# Point mutations in a nanobody against CcdA

The target is the cytochrome c biogenesis protein CcdA, or possibly one domain of it: MAEYIQVVTTTDSADLASKIAQTLVERRAAACVQVVGPVQSKYWWKGDIEEAEEWVCLIKARSADYDRIEAIISGAHSYDVPEILAFPVQQGSRRYLEWLEAETSG

The starting nanobody, numbered sequentially along its chain, is: QVQLVESGGALVQPGGSLRLSCAASGFISDVILLRWYRQAPGKEREWVAGMLVSFDYPSYEDSVKGRFTISRDDARNTVYLQMNSLKPEDTAVYYCNVYDDDDYWGQGTQVTVSS

The two are predicted to dock like this:
Amino acid sequence: MAEYIQVVTTTDSADLASKIAQTLVERRAAACVQVVGPVQSKYWWKGDIEEAEEWVCLIKARSADYDRIEAIISGAHSYDVPEILAFPVQQGSRRYLEWLEAETSG
Amino acid sequence: QVQLVESGGALVQPGGSLRLSCAASGFISDVILLRWYRQAPGKEREWVAGMLVSFDYPSYEDSVKGRFTISRDDARNTVYLQMNSLKPEDTAVYYCNVYDDDDYWGQGTQVTVSS
Repeated sequence: MAEYIQVVTTTDSADLASKIAQTLVERRAAACVQVVGPVQSKYWWKGDIEEAEEWVCLIKARSADYDRIEAIISGAHSYDVPEILAFPVQQGSRRYLEWLEAETSG
Repeated sequence: QVQLVESGGALVQPGGSLRLSCAASGFISDVILLRWYRQAPGKEREWVAGMLVSFDYPSYEDSVKGRFTISRDDARNTVYLQMNSLKPEDTAVYYCNVYDDDDYWGQGTQVTVSS
């Protein structure tokens, strides 16, 4: 199990993405959240290809905080099947990872 | 610890309105999320509405958007769910939830939409 993760989630509101990002950082569930958008999404949904404009949160965090991150995102989202994916950090610069740990340890 | 008590559930006709209340034993102005869930007989509990408290920012499940409104009164430590244009599909036990790194749940209040 990787010690650190990047969690990726999407929303259809720039305002909501920004508020999720602020909440995660303030509560120290994440060290950094980058909000990227707008992006154009295309996906299969109930038999049709849907198209949407979305905003992506790139969340830098400890693996141990995944459940907190998911709870905050899921509690704020209206999506039936929200995109919340954690990717392991295989390697990172030593000083950055030390900073990440320090800002999420409380 | 936060204790939650829901009230306001009733039997109403389709198209009617109800306001649910959730009284909290502690301050709710500093928690992460206020939420409403519902559970119909034989179904899993589903999220209905939520609020990111620090921003007073509401979010809603698609089937209730435009019909339901989550709100709060910090002075009374109370969360509300205003439900308009009620449909038989809204029949469920409604639960109040507070999330602040832990979940706190109420006992539920029954809403029945039937002619």

Nothing here was measured; all structures and effects on binding are a model's predictions.

1. Carrying p.Gly50Leu, the binder is predicted to bind more weakly than the starting design, which remains the running best. Gly50, in CDR2, only grazes the target's Gly75, and with leucine there the model cannot place the binder reliably. The gap may be too narrow for a large side chain.

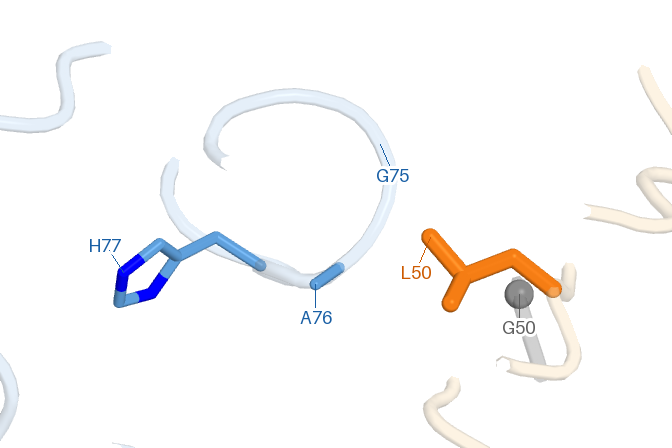
p.Gly50Leu near the target's Gly75, Ala76 and His77, with the old side chain gray, the new one orange and target residues blue, as in all close-ups. These views use one predicted model apiece and draw its polar contacts as dashes; the text counts only contacts that most of the models share.

2. For p.Ser54Glu, the computed verdict is an improved binder, and the mutation is carried forward. Ser54 of CDR2 brushes the target's Thr23 and Glu26, while the new glutamate sits close to Glu26. Like charges should repel, so the contacts do not explain the gain.

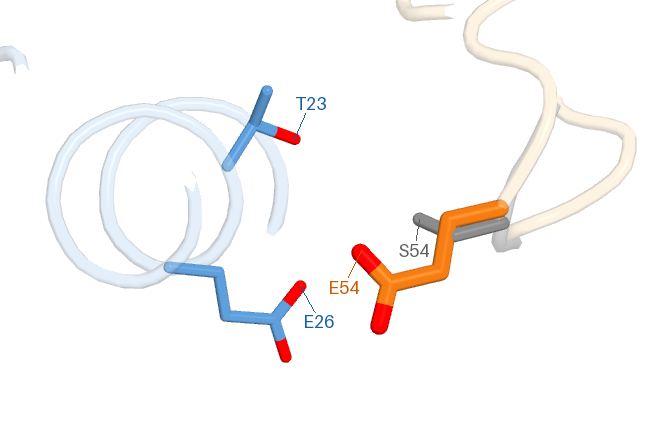
p.Ser54Glu beside the target's Thr23 and Glu26.

3. With p.Phe55Glu, the predicted association is strongly disfavored relative to the running best. The ring of Phe55 in CDR2 lies against Lys19 and Gln22 on a target helix, and the variant has no dependable pose. Glutamate could in principle pair with that lysine, but the nonpolar stretches of these target side chains seem to matter more than charge.

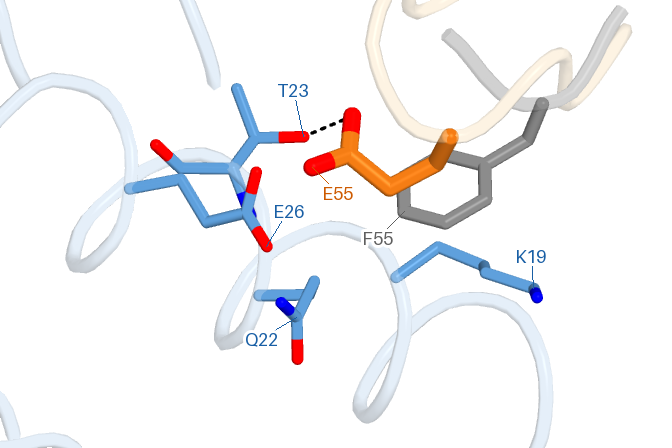
p.Phe55Glu with the target's Lys19, Gln22, Thr23 and Glu26.

4. Once p.Tyr99Ala is introduced, binding is expected to fall sharply below the running best. Tyr99 in CDR3 rests on the target's Ala71, and cutting it back to a methyl group leaves the docking uncertain. The ring probably supplies surface that so small a partner cannot.

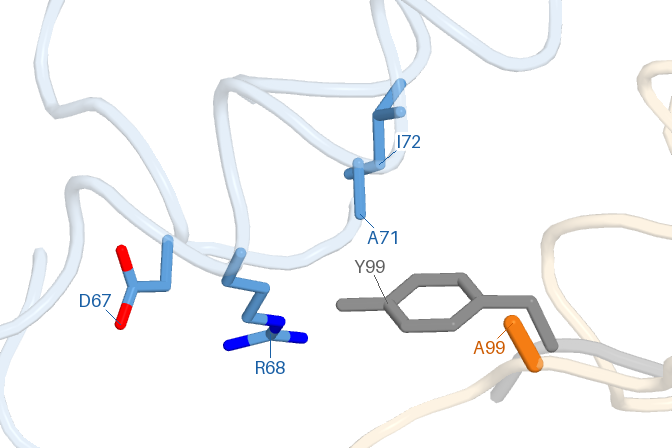
p.Tyr99Ala with the target's Asp67, Arg68, Ala71 and Ile72.

5. Carrying p.Leu33Phe, the binder is about unchanged in predicted binding, so the running best keeps leucine. Leu33 of CDR1 sits on the target's Gly75, and phenylalanine extends that contact to Ile72 and Ala76. However, the binder's Leu52 leaves Ala76, and its Ser59 loses a hydrogen bond to that residue's backbone. The gains and losses may simply cancel.

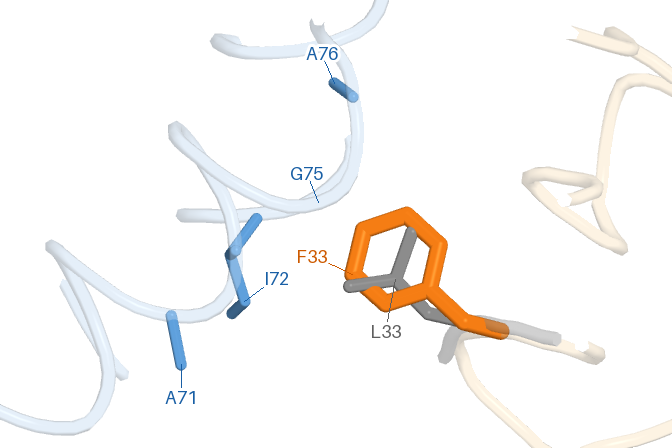
p.Leu33Phe with the target's Ala71, Ile72, Gly75 and Ala76.

6. The modelled verdict on p.Tyr99Arg is a binder far weaker than the running best. The tyrosine's packing on the target's Ala71 is given up, and no credible complex emerges. Arginine has length, but a flexible, charged chain is apparently a poor substitute for the ring.

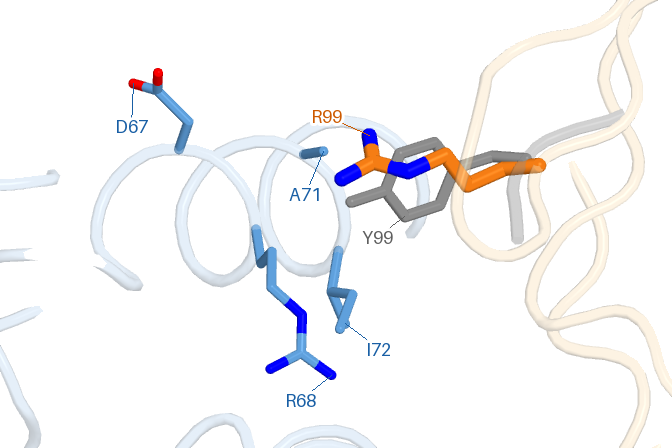
p.Tyr99Arg laid onto the earlier design's pose, with the target's Asp67, Arg68, Ala71 and Ile72.

7. For the binder carrying p.Gly50Thr, the computed association is less favorable than for the running best. Where glycine hardly reaches the target's Gly75, threonine packs against it and hydrogen-bonds to its backbone. The binder's Leu52, meanwhile, trades the target's Ala76 for Thr23. Taken with the leucine result, this suggests that added bulk at position 50 disturbs the fit, even when it brings a hydrogen bond.

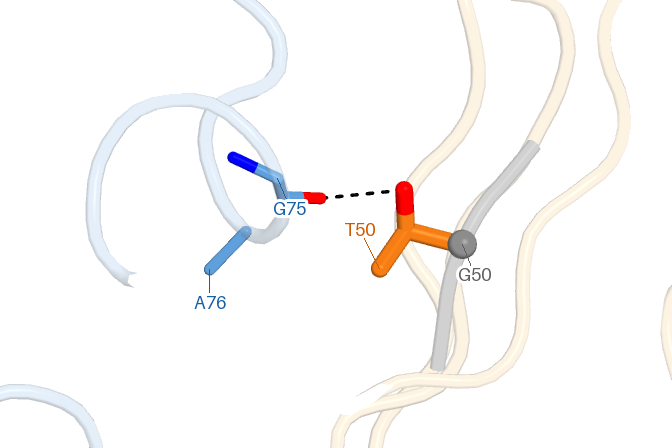
p.Gly50Thr beside the target's Gly75 and Ala76.

8. With p.Asp30Asn in place, binding is expected to stay about level with the running best, which keeps aspartate. This CDR1 residue hydrogen-bonds to the target's Arg27 through its own backbone, before and after the mutation. That would explain why losing the side-chain charge matters little.

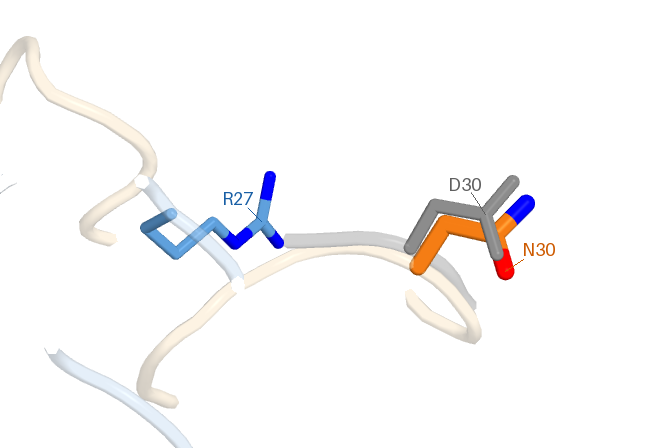
p.Asp30Asn beside the target's Arg27.

9. Carrying p.Phe55Leu, the binder is predicted to be severely impaired relative to the running best. Leucine replaces the ring that covers the target's Lys19 and Gln22, and the model finds no convincing arrangement. Being hydrophobic is evidently not enough; the breadth and flatness of the ring probably count.

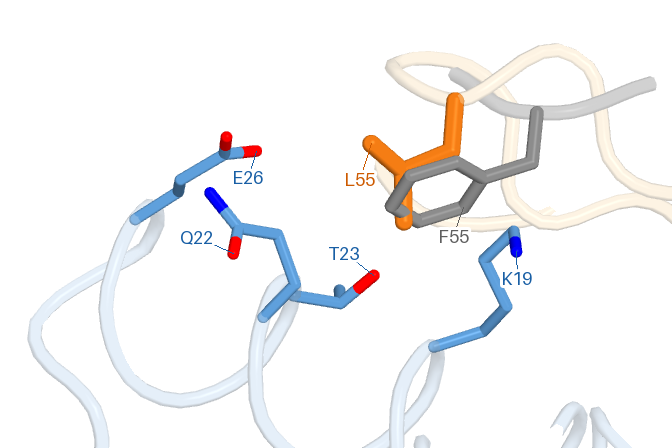
p.Phe55Leu with the target's Lys19, Gln22, Thr23 and Glu26.

10. For p.Tyr57Ile, the predicted verdict is a weaker binder than the running best. Tyr57 of CDR2 packs against the target's Leu16 and Lys19, and so does isoleucine. The binder's Ser59 even adds a hydrogen bond to the target's Gly75 backbone and a contact with His77. These contacts do not account for the loss, though isoleucine may cover the helix less fully.

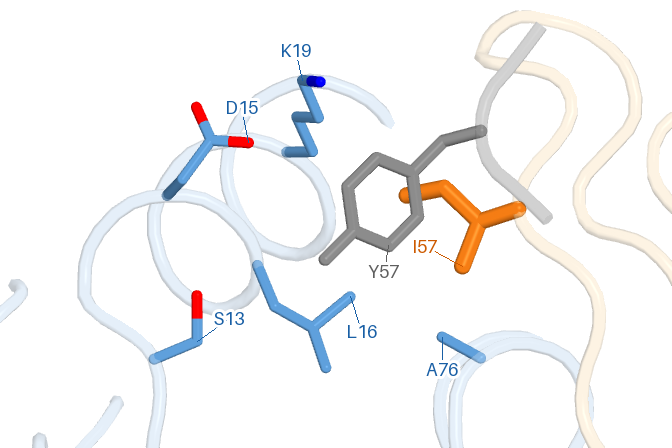
p.Tyr57Ile with the target's Ser13, Asp15, Leu16, Lys19 and Ala76.

11. With p.Asp100Tyr, the modelled association is disfavored relative to the running best. Asp100 in CDR3 forms a salt bridge with the target's Arg27, whereas tyrosine finds no lasting partner. The binder's neighboring Asp101 also loses its salt bridge to the target's Arg68. New packing of the binder's Leu33 on the target's Ile72 apparently cannot make up for the lost charge pairing.

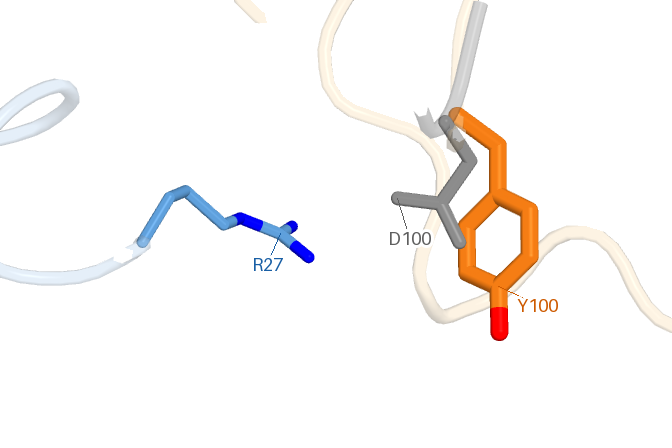
p.Asp100Tyr beside the target's Arg27.

12. Once p.Tyr99Val is made, binding is expected to drop far below the running best. Valine is nonpolar but short, and without the ring on the target's Ala71 the pose is again unresolved. Since alanine, arginine and valine all fare badly, the site probably calls for an aromatic side chain.

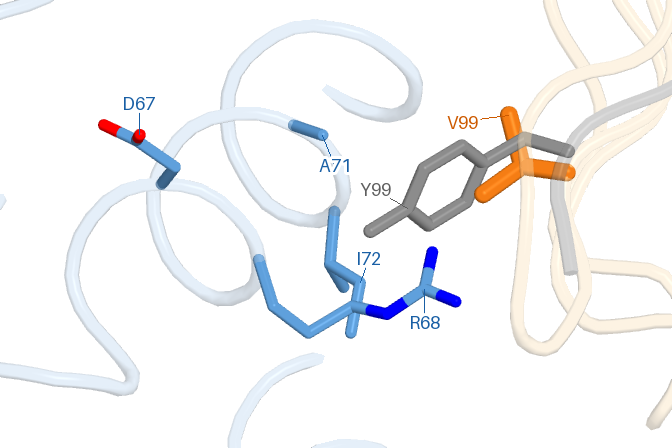
p.Tyr99Val with the target's Asp67, Arg68, Ala71 and Ile72.

13. Carrying p.Leu52Pro, the binder is much poorer in predicted binding than the running best. Leu52 of CDR2 leans on the target's Ala76, while the proline variant cannot be positioned with confidence. Proline shortens the side chain, removes a backbone NH and restricts the loop, and any of these could be responsible.

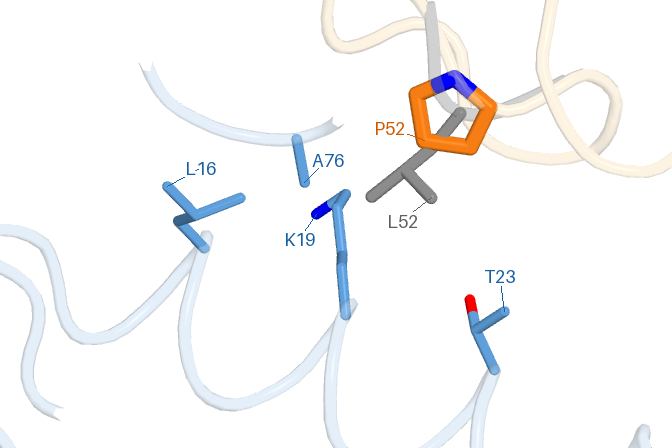
p.Leu52Pro laid onto the earlier design's pose, with the target's Leu16, Lys19, Thr23 and Ala76.

14. The computed verdict on p.Ile32Trp is a binder greatly impaired against the running best. Ile32 in CDR1 nestles against the target's Arg27 and Ile72, which belong to separate helices. With tryptophan no trustworthy pose appears, most likely because the indole is too large for that space.

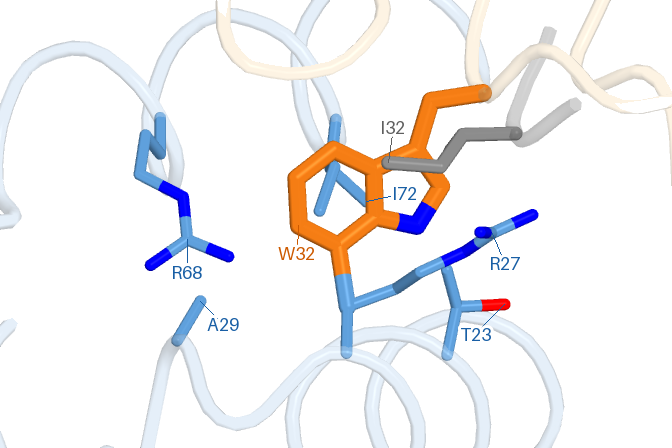
p.Ile32Trp with the target's Thr23, Arg27, Ala29, Arg68 and Ile72.

15. For the binder carrying p.Phe55Asp, the predicted association is heavily disfavored relative to the running best. The ring over the target's Lys19 and Gln22 is gone, and the binding mode is again undefined. Two acids and leucine share this outcome, which points to loss of the aromatic surface as the common cause.

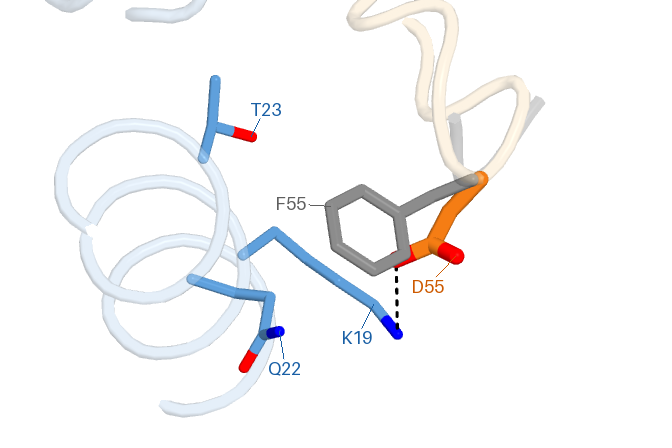
p.Phe55Asp with the target's Lys19, Gln22 and Thr23.

16. With p.Asp30Glu, binding is expected to roughly match the running best, and the mutation is not kept. The backbone hydrogen bond to the target's Arg27 survives the longer side chain. As with asparagine, a main-chain contact seems indifferent to a modest substitution.

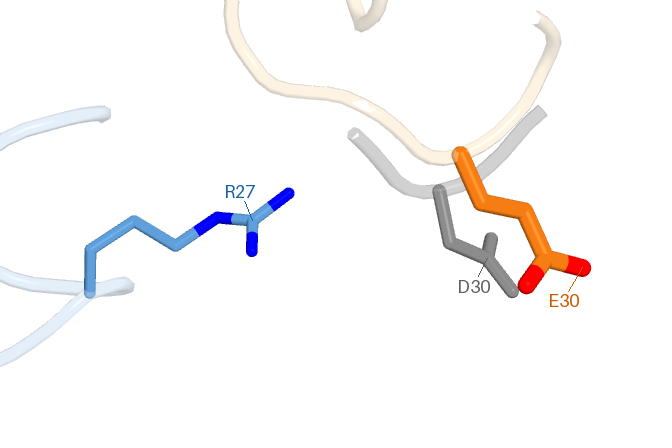
p.Asp30Glu beside the target's Arg27.

17. Carrying p.Tyr57Lys, the binder is predicted to bind less well than the running best. Lysine stays against the target's Lys19 and gains a salt bridge with Asp15, but gives up tyrosine's packing on Leu16. Isoleucine keeps that packing and also falls short, so the ring itself may be what suits this patch.

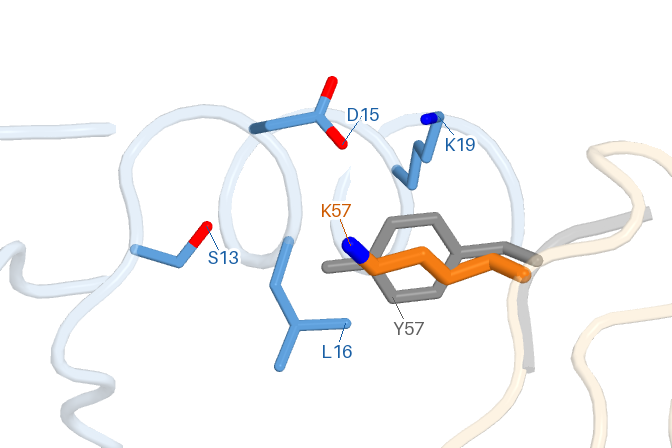
p.Tyr57Lys with the target's Ser13, Asp15, Leu16 and Lys19.

18. For p.Glu54Tyr, the modelled verdict is a poorer binder than the running best, so glutamate stays. Tyrosine removes the like-charge pairing with the target's Glu26 but makes only glancing contact with it. Glutamate thus outranks both serine and tyrosine here, for reasons the contacts do not reveal.

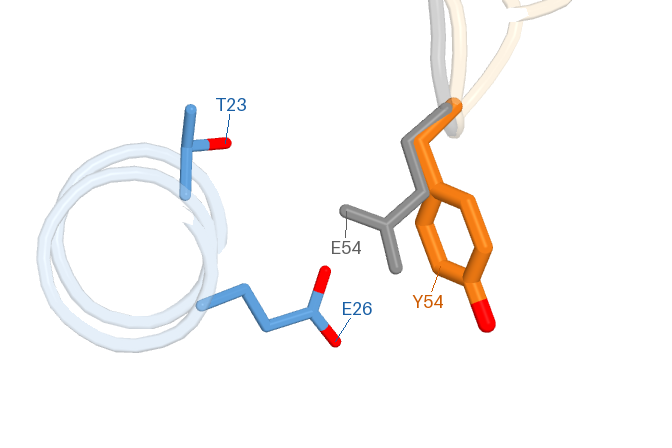
p.Glu54Tyr beside the target's Thr23 and Glu26.

19. With p.Arg35Leu, the predicted association is strongly favored over the running best, and the mutation is carried forward. Arg35 of CDR1 only skims the target's Ala71 and Gly75, whereas leucine packs directly onto Gly75. The binder's Leu33 now also reaches the target's Ile72 and Ala76, and framework Trp47 gains a hydrogen bond to the Gly75 backbone. Replacing a long, charged side chain with a compact, nonpolar one probably lets this face settle more snugly on the helix.

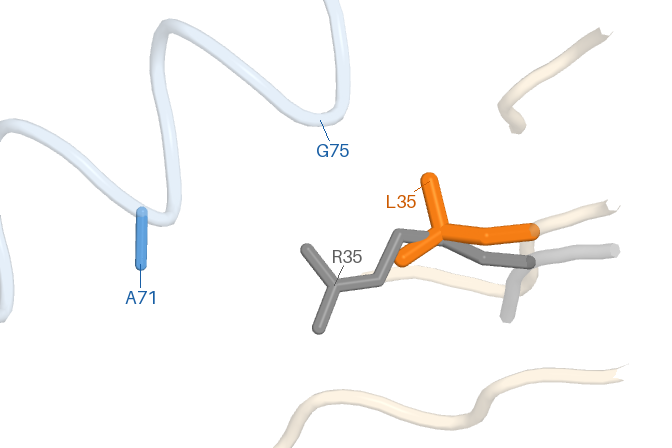
p.Arg35Leu beside the target's Ala71 and Gly75.

The best design overall carries p.Arg35Leu + p.Ser54Glu. It is predicted to bind far better than the starting nanobody, with a confidently modelled interface.

Its sequence is: QVQLVESGGALVQPGGSLRLSCAASGFISDVILLLWYRQAPGKEREWVAGMLVEFDYPSYEDSVKGRFTISRDDARNTVYLQMNSLKPEDTAVYYCNVYDDDDYWGQGTQVTVSS

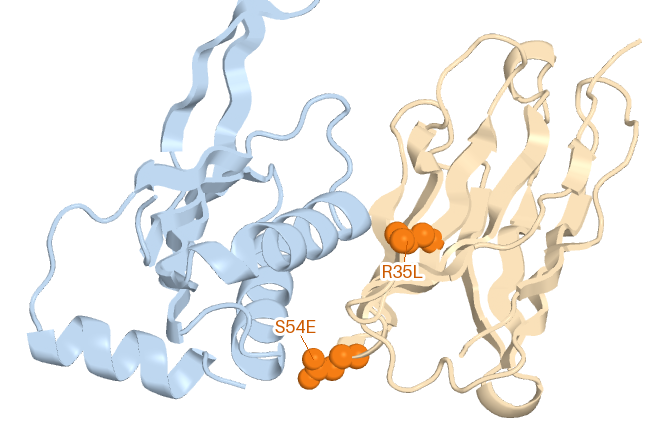
The whole final complex, with the target pale blue, the binder pale orange and the side chains that differ from the start as orange spheres.

Against this target, the predictions favor close nonpolar packing on the helix that carries Ala71, Ile72, Gly75 and Ala76. The binder provides it through Ile32, Leu33, Leu35, Trp47, Leu52 and Tyr99, with leucine in place of arginine at position 35 giving the largest gain. Its Trp47 and Ser59 add hydrogen bonds to the target backbone at Gly75 and Ala76.

The predictions also favor aromatic rings at binder positions 55 and 57, over the target's Leu16, Lys19 and Gln22, and at position 99, over Ala71. Positions 55 and 99 are especially unforgiving. The binder's Asp100 and Asp101 are worth keeping as acidic partners for the target's Arg27 and Arg68. Glutamate is preferred at binder position 54, though the reason is unclear, while position 30 accepts conservative changes and position 33 accepts phenylalanine.

What the predictions disfavor in the binder is added bulk at positions 32 and 50, proline at 52, and trading any of those rings for an aliphatic or charged side chain. A new hydrogen bond or salt bridge is not in itself a predicted gain, as Thr50 and Lys57 show.